The target was the bacterial Phage-Barnase-EndoU-ColicinE5/D-RelE like nuclease 2 domain-containing protein.

Target sequence: MEFTKSISGKEIRLTFKQWFHIIESHDYMGGNIEKVMETISSPDYIIKGIKGELIAIKHYHNTNIGEKCCVVVYKEEEKEGFIITAFFTSKPETIRKGGVVWQKQKLE

Starting minibinder sequence: MRRLRRALRRFYRRVRRSGGVITAAAAGRLFREARRYSRVQEVLFKLLRAFGFTASASSIRVTDEQLERLYRELLAALDRE

Modelled complex:
């Protein structure tokens, strides 16, 4: 089981079963667990989904499949959270837009 | 590198001792040890899936031949890191 700390300070967990689910859906994510964790701990921005999930997004100039944004869907609970899924996209604007709730430079 | 190699050897011995049982927990621990080794992770994922590991499975049983192949290919992948 792996953990990363979100920008709200909560421990966000990723179980092996959930990592295996992600790779089954998005096989290119194999080997990219550190990018997944970093996207939670140091995102470029976060979108809030309609069901209360959070969607962290971080741009990567170079991945195993080229220039992509890493997208990590996760949920926060009272004391901790968990990762739901993760993938790369070149078109982050097509992801469901529930509104940006956090943006890196805007918090200064 | 030495830490992952020891983890691979421990994983191999435990699976062999159990008669070929690979649990989700054991596979998860090995993925964690290999988190900085993308080639090792890719090989681990591909072979576990080829041997019948699914996202819903708590464990699979592999043959001695499958276990030897898994161990040898993971070591080879590690050597290419």

None of these binders was made or assayed, and all structures and outcomes were computed predictions.

The first variant carried Q41T, and its affinity for the target was predicted to fall below that of the parent sequence. Binder Gln41 sat in helix 3. Neither version could be placed on the target with confidence, so contacts offered no explanation. Threonine branches at its beta carbon and suits a helix less well than glutamine, which may have mattered.

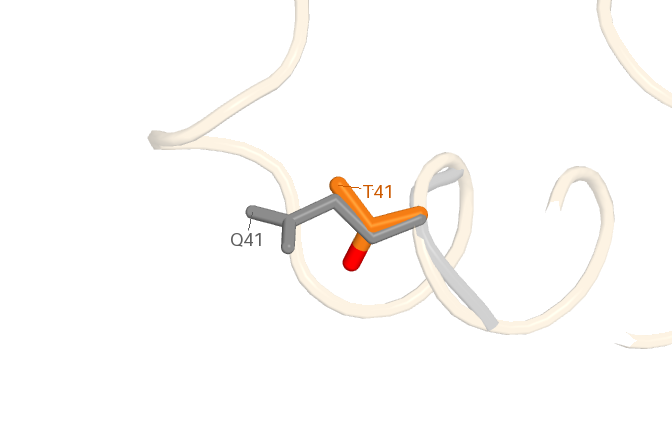
Q41T with the old binder laid onto the new pose, the old side chain gray and the new one orange; target residues, blue in close-ups, were too distant to be drawn here. Each close-up shows one of several predicted models, with close polar atoms joined by dashes; the description keeps to bonds found in a majority of the models.

R35N amounted to a predicted setback. The mutation replaced a long, positively charged side chain in a binder loop with a short, neutral amide. The lost reach or charge could have been responsible, but there was no reliable binding geometry before or after to check this against.

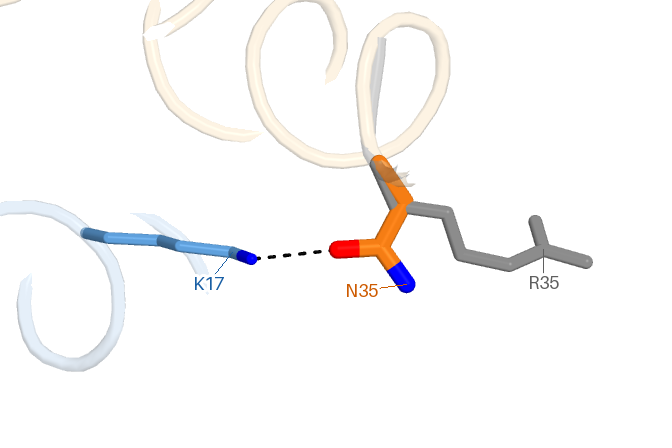
R35N and target Lys17, with the old binder laid onto the new pose.

For R36N, the computed consequence for complex formation was a loss. This was the same exchange one residue further along the binder loop. The placement of the binder remained uncertain with either residue, so no particular contact could be blamed.

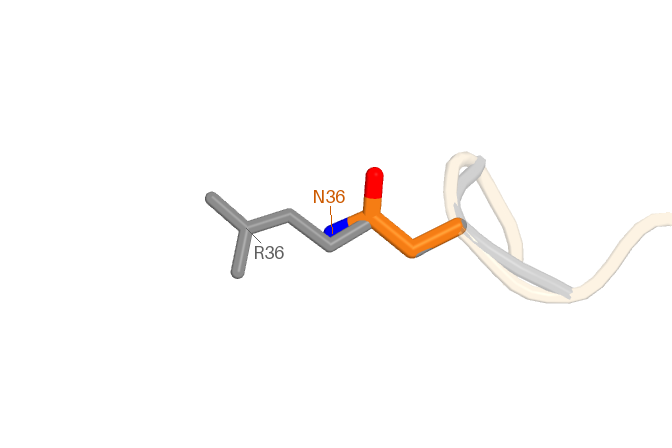
R36N with the old binder superposed on the new pose and no target residue near enough to draw.

With R49P, affinity was expected to decrease. Binder Arg49 lay in helix 3, where proline would remove a backbone hydrogen bond donor as well as a positive charge. A disturbed helix was a plausible cause, although neither complex was modelled well enough to show it.

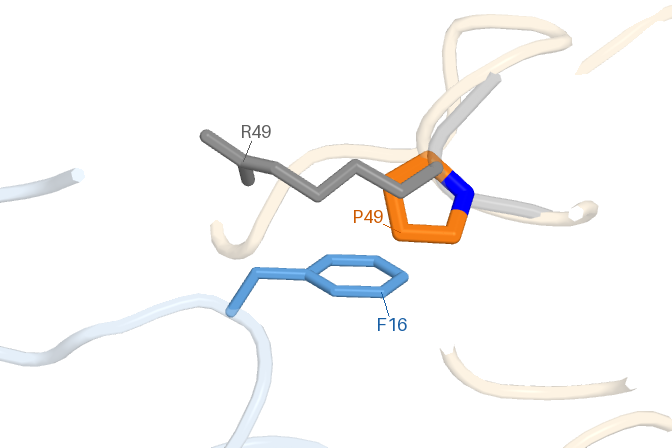
R49P and target Phe16, with the old binder overlaid on the new pose.

The prediction for S56Y came down to a step backward. A small polar residue in a binder loop became a bulky aromatic one. The loop may have had trouble accommodating the ring, but neither version had a dependable position on the target.

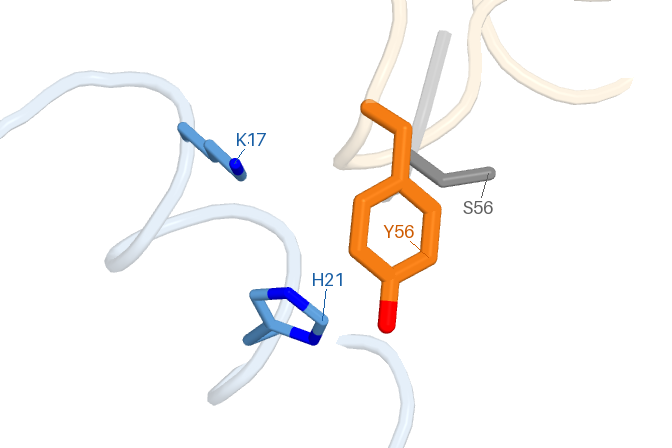
S56Y shown with target Lys17 and His21.

The modelled effect of F31Y on complex formation was unfavorable. The mutation added only a hydroxyl to an aromatic ring in binder helix 2. Such a group is costly to bury without a hydrogen bond partner, though with both complexes uncertain this remained a conjecture.

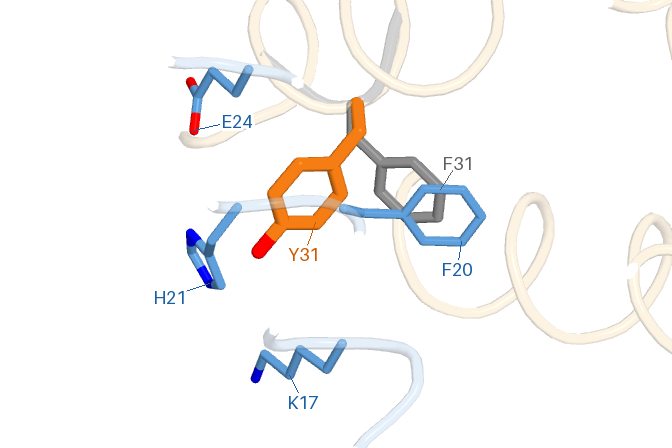
F31Y with target Lys17, Phe20, His21 and Glu24, the old binder laid onto the new pose.

In the case of R49E, predicted affinity went down. The mutation reversed a charge in binder helix 3, and no trustworthy contacts were available for either residue. Glutamate is generally comfortable in a helix, so the setback it shared with proline suggested that losing arginine itself might have mattered in both variants.

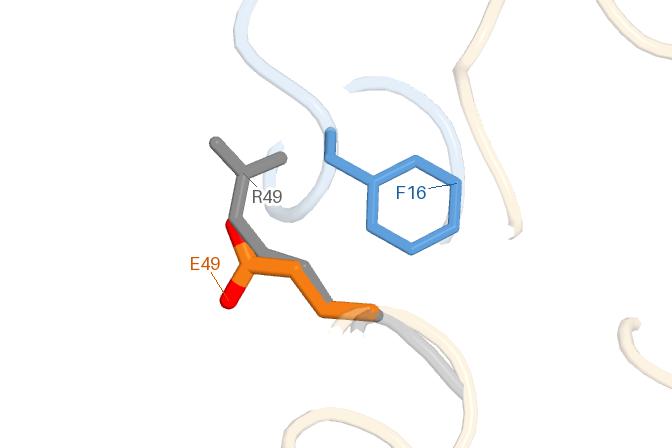
R49E and target Phe16, with the old binder superposed on the new pose.

A55P was, in sum, a computed setback. Proline would have restricted the backbone of this binder loop and removed the amide hydrogen of Ala55. Either change might have hurt, and the unsettled docking of both versions could not distinguish them.

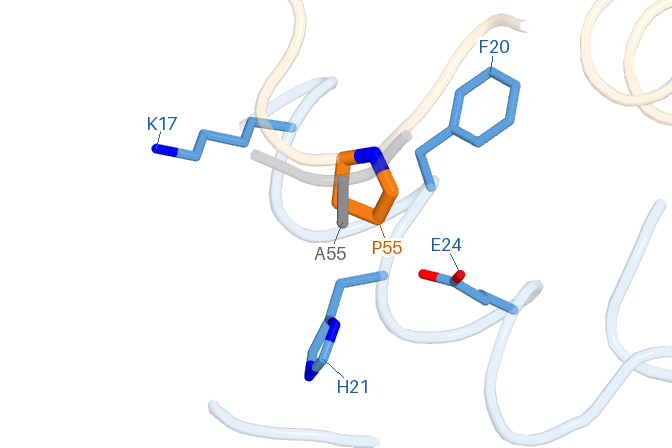
A55P shown with target Lys17, Phe20, His21 and Glu24.

A34G made essentially no difference to predicted complex formation. Removing the methyl group from this residue in binder helix 2 left the binding mode as uncertain as before. Glycine usually loosens a helix, but no clear cost appeared, and the mutation was not kept.

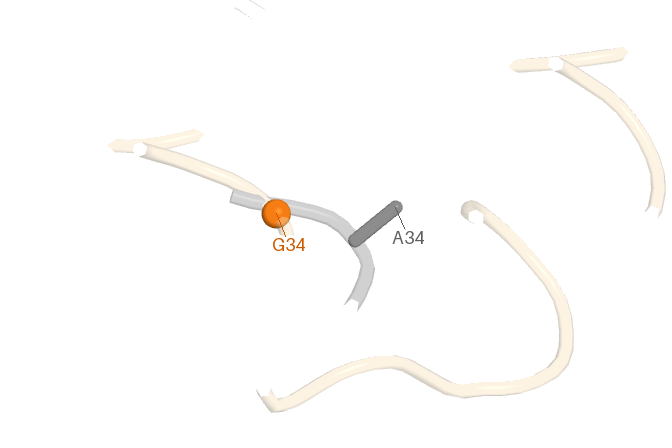
A34G, with no target residue close enough to be drawn.

When T54P was introduced, affinity was predicted to drop. The binder loop lost a hydroxyl and acquired a ring that constrained its backbone. That may have disfavored a useful loop shape, although neither version gave contacts reliable enough to support the idea.

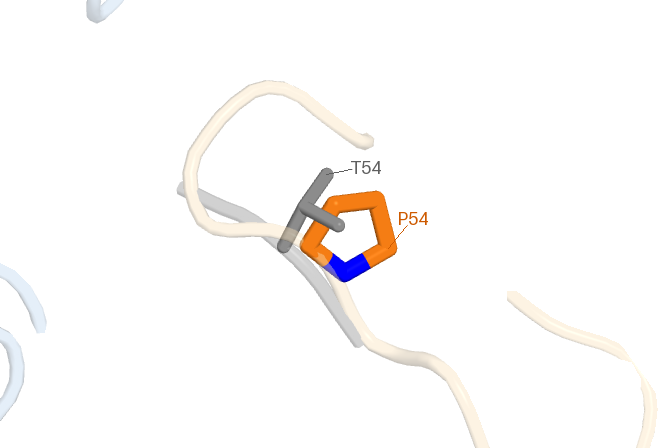
T54P with the old binder overlaid on the new pose and no target residue within drawing range.

R36K came out as a neutral change in the predictions. The parent sequence had no dependable contacts for binder Arg36, whereas the new Lys36 just grazed target Glu34. Since lysine was tolerated and asparagine was not, a long, positive side chain seemed preferable at this loop position. The starting design remained the parent sequence.

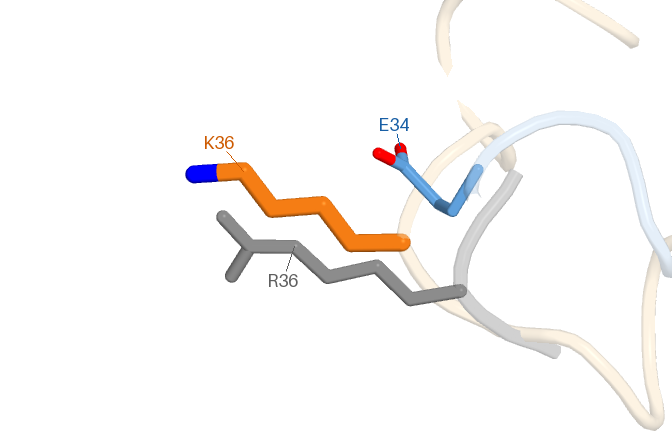
R36K shown with target Glu34.

For A24L, the predicted consequence for complex formation was a large gain. With alanine at this position in helix 2, the binder had no well-defined placement. With leucine it had one, in which Leu24 rested against target Phe16 and Lys17, both in a helix. Leucine reaches further than alanine and offers a nonpolar surface suited to an aromatic ring and to the hydrocarbon stem of lysine. That added packing probably helped anchor the binder. A24L was carried forward into the parent sequence.

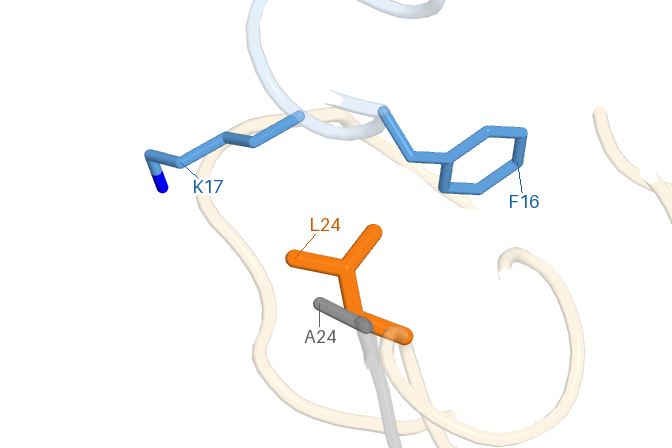
A24L shown with target Phe16 and Lys17.

With S56D added, affinity was expected to increase. Binder Ser56, in a loop, had only brushed target Lys17, and Asp56 did no more. The new contact appeared elsewhere, as a salt bridge between binder Arg35 and target Glu34. A small acidic group near Lys17 may have supplied an attraction that neither serine nor tyrosine could offer, though tyrosine had been tried in a different parent sequence. The local contacts did not explain how the other salt bridge arose. S56D joined A24L in the parent sequence.

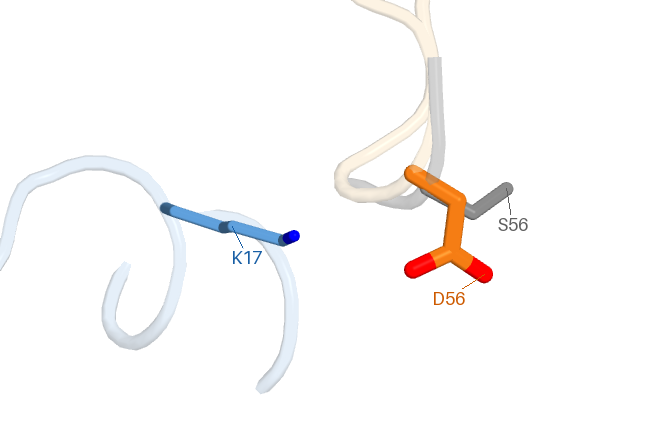
S56D shown with target Lys17.

S38P amounted to a severe predicted setback. Binder Ser38, in helix 3, lay against target Gly31, a loop residue, and Pro38 kept that contact, so the contacts alone did not account for the result. Glycine lets a partner approach the target backbone closely, and a rigid proline ring may have fitted that approach poorly or altered the binder helix. Serine was retained.

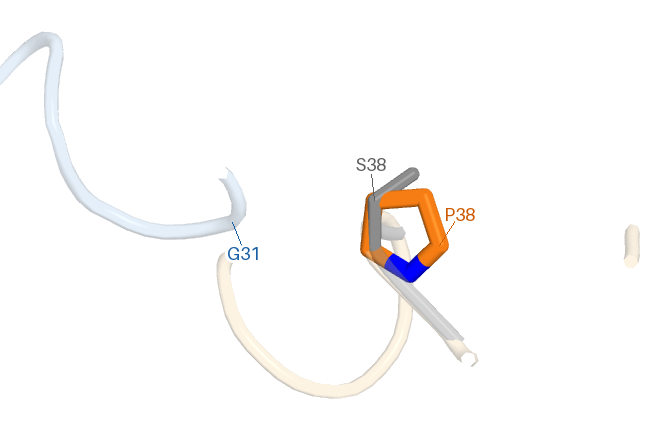
S38P shown with target Gly31.

The computed effect of T54H on complex formation was a heavy loss. Both threonine and histidine at this binder loop position made only glancing contact with target Phe20 and Glu24. The neighboring binder residue, Phe53, however, lost its packing against target Phe20. Threonine therefore seemed to matter by supporting a loop shape that presented its neighbor to the target, a reading also compatible with the earlier setback from proline. The mutation was dropped.

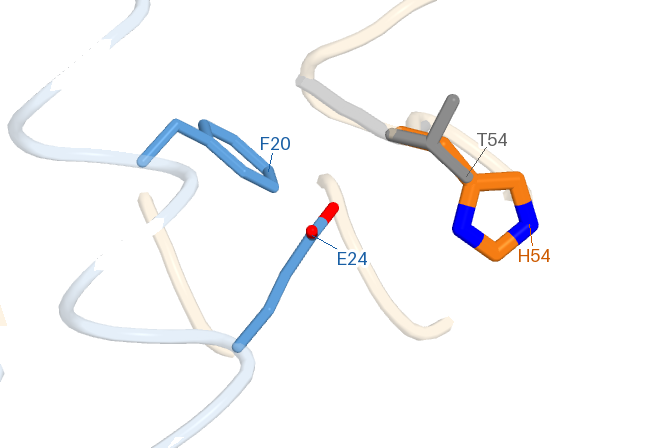
T54H shown with target Phe20 and Glu24.

In the variant carrying F53I, predicted affinity fell sharply. Binder Phe53 had leaned on target Phe20 from the loop, and Ile53 still reached the same residue. No partner was lost, so any explanation was an inference about fit. A flat aromatic ring can meet another ring over a broad face or edge-on, and the smaller, branched isoleucine probably reproduced that poorly despite being hydrophobic. The parent sequence kept phenylalanine.

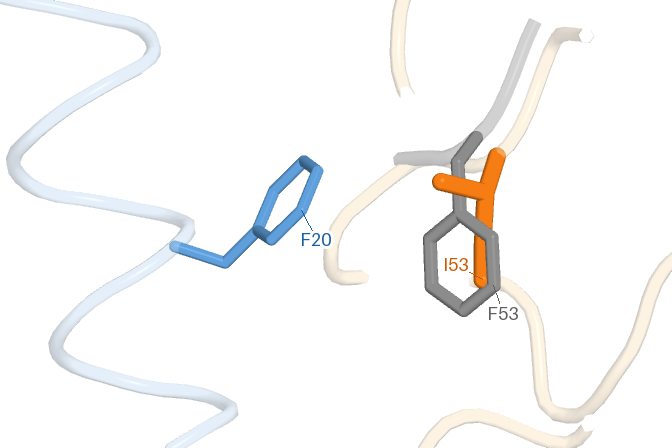
F53I shown with target Phe20.

A55P, now made in the parent sequence containing Leu24 and Asp56, was a major setback in the predictions. Binder Ala55 had nestled against target Phe20 and His21 and made a backbone hydrogen bond to target Glu24. With proline, the binder could no longer be positioned confidently. Proline has no amide hydrogen to donate, and its ring restricts the loop, so it may have disrupted both the bond and the close fit. The mutation was thus unfavorable in both backgrounds and was not adopted.

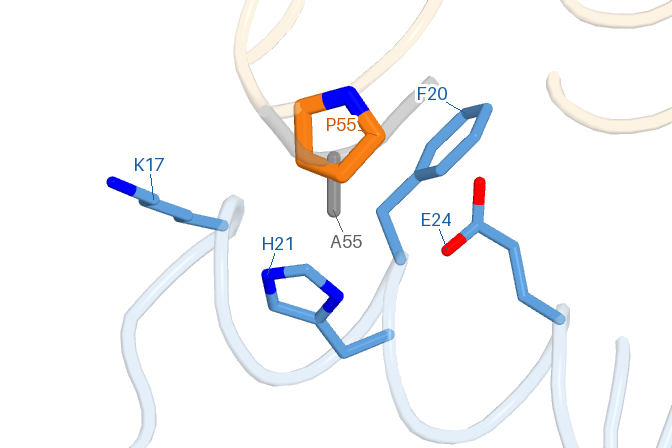
A55P alongside target Lys17, Phe20, His21 and Glu24.

The best design overall combined A24L and S56D. It was predicted to bind far better than the starting design, and its interface was modelled with confidence.

Final sequence: MRRLRRALRRFYRRVRRSGGVITLAAAGRLFREARRYSRVQEVLFKLLRAFGFTADASSIRVTDEQLERLYRELLAALDRE

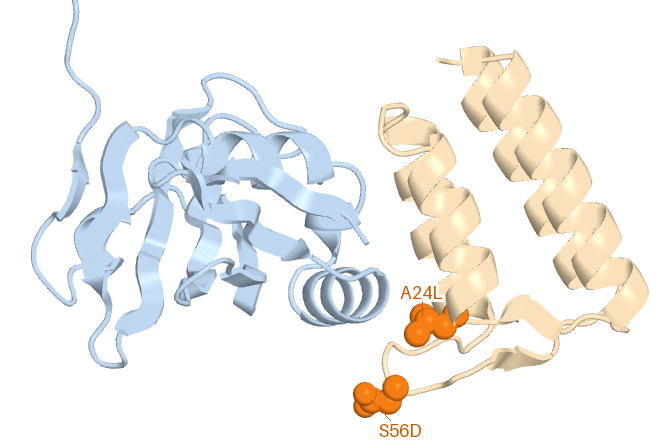
The whole final complex, with the target pale blue, the binder pale orange and the side chains changed by A24L and S56D as orange spheres.

The predictions favored a binder that covered the target's helical, largely nonpolar surface around Phe16, Trp19 and Phe20. In binder helix 2, position 24 did much better with the longer aliphatic side chain of leucine than with alanine, reaching target Phe16 and Lys17. Binder Ala27 also met target Phe16, and binder Phe31 lay against target Phe16, Trp19 and Ile33. From helix 3, binder Phe45 spanned target Phe16, Trp19, Phe20, Ile23 and Gly30, while binder Leu48 and Arg49 rested on target Phe20. Positions 27, 45 and 48 were never varied, so the case for their nonpolar side chains came from the modelled structure alone.

In the binder loop after helix 3, the predictions favored an aromatic ring at position 53 against target Phe20, threonine at 54, and a small residue with a free backbone amide at 55, beside target Phe20, His21 and Glu24. Charged residues complemented this packing. Binder Asp56 sat near target Lys17, binder Arg32 formed a salt bridge with target Glu2, and binder Arg35 paired with both target Glu2 and Glu34. The polar binder residues Ser38 and Gln41 fitted against target Gly31.

The changes the predictions most strongly disfavored were proline at binder position 38 or 55, isoleucine at 53 and histidine at 54. On weaker structural evidence, from variants with no reliable placement, they also argued against proline at 49 or 54, tyrosine at 31 or 56, threonine at 41, and giving up the positive side chain at 35, 36 or 49.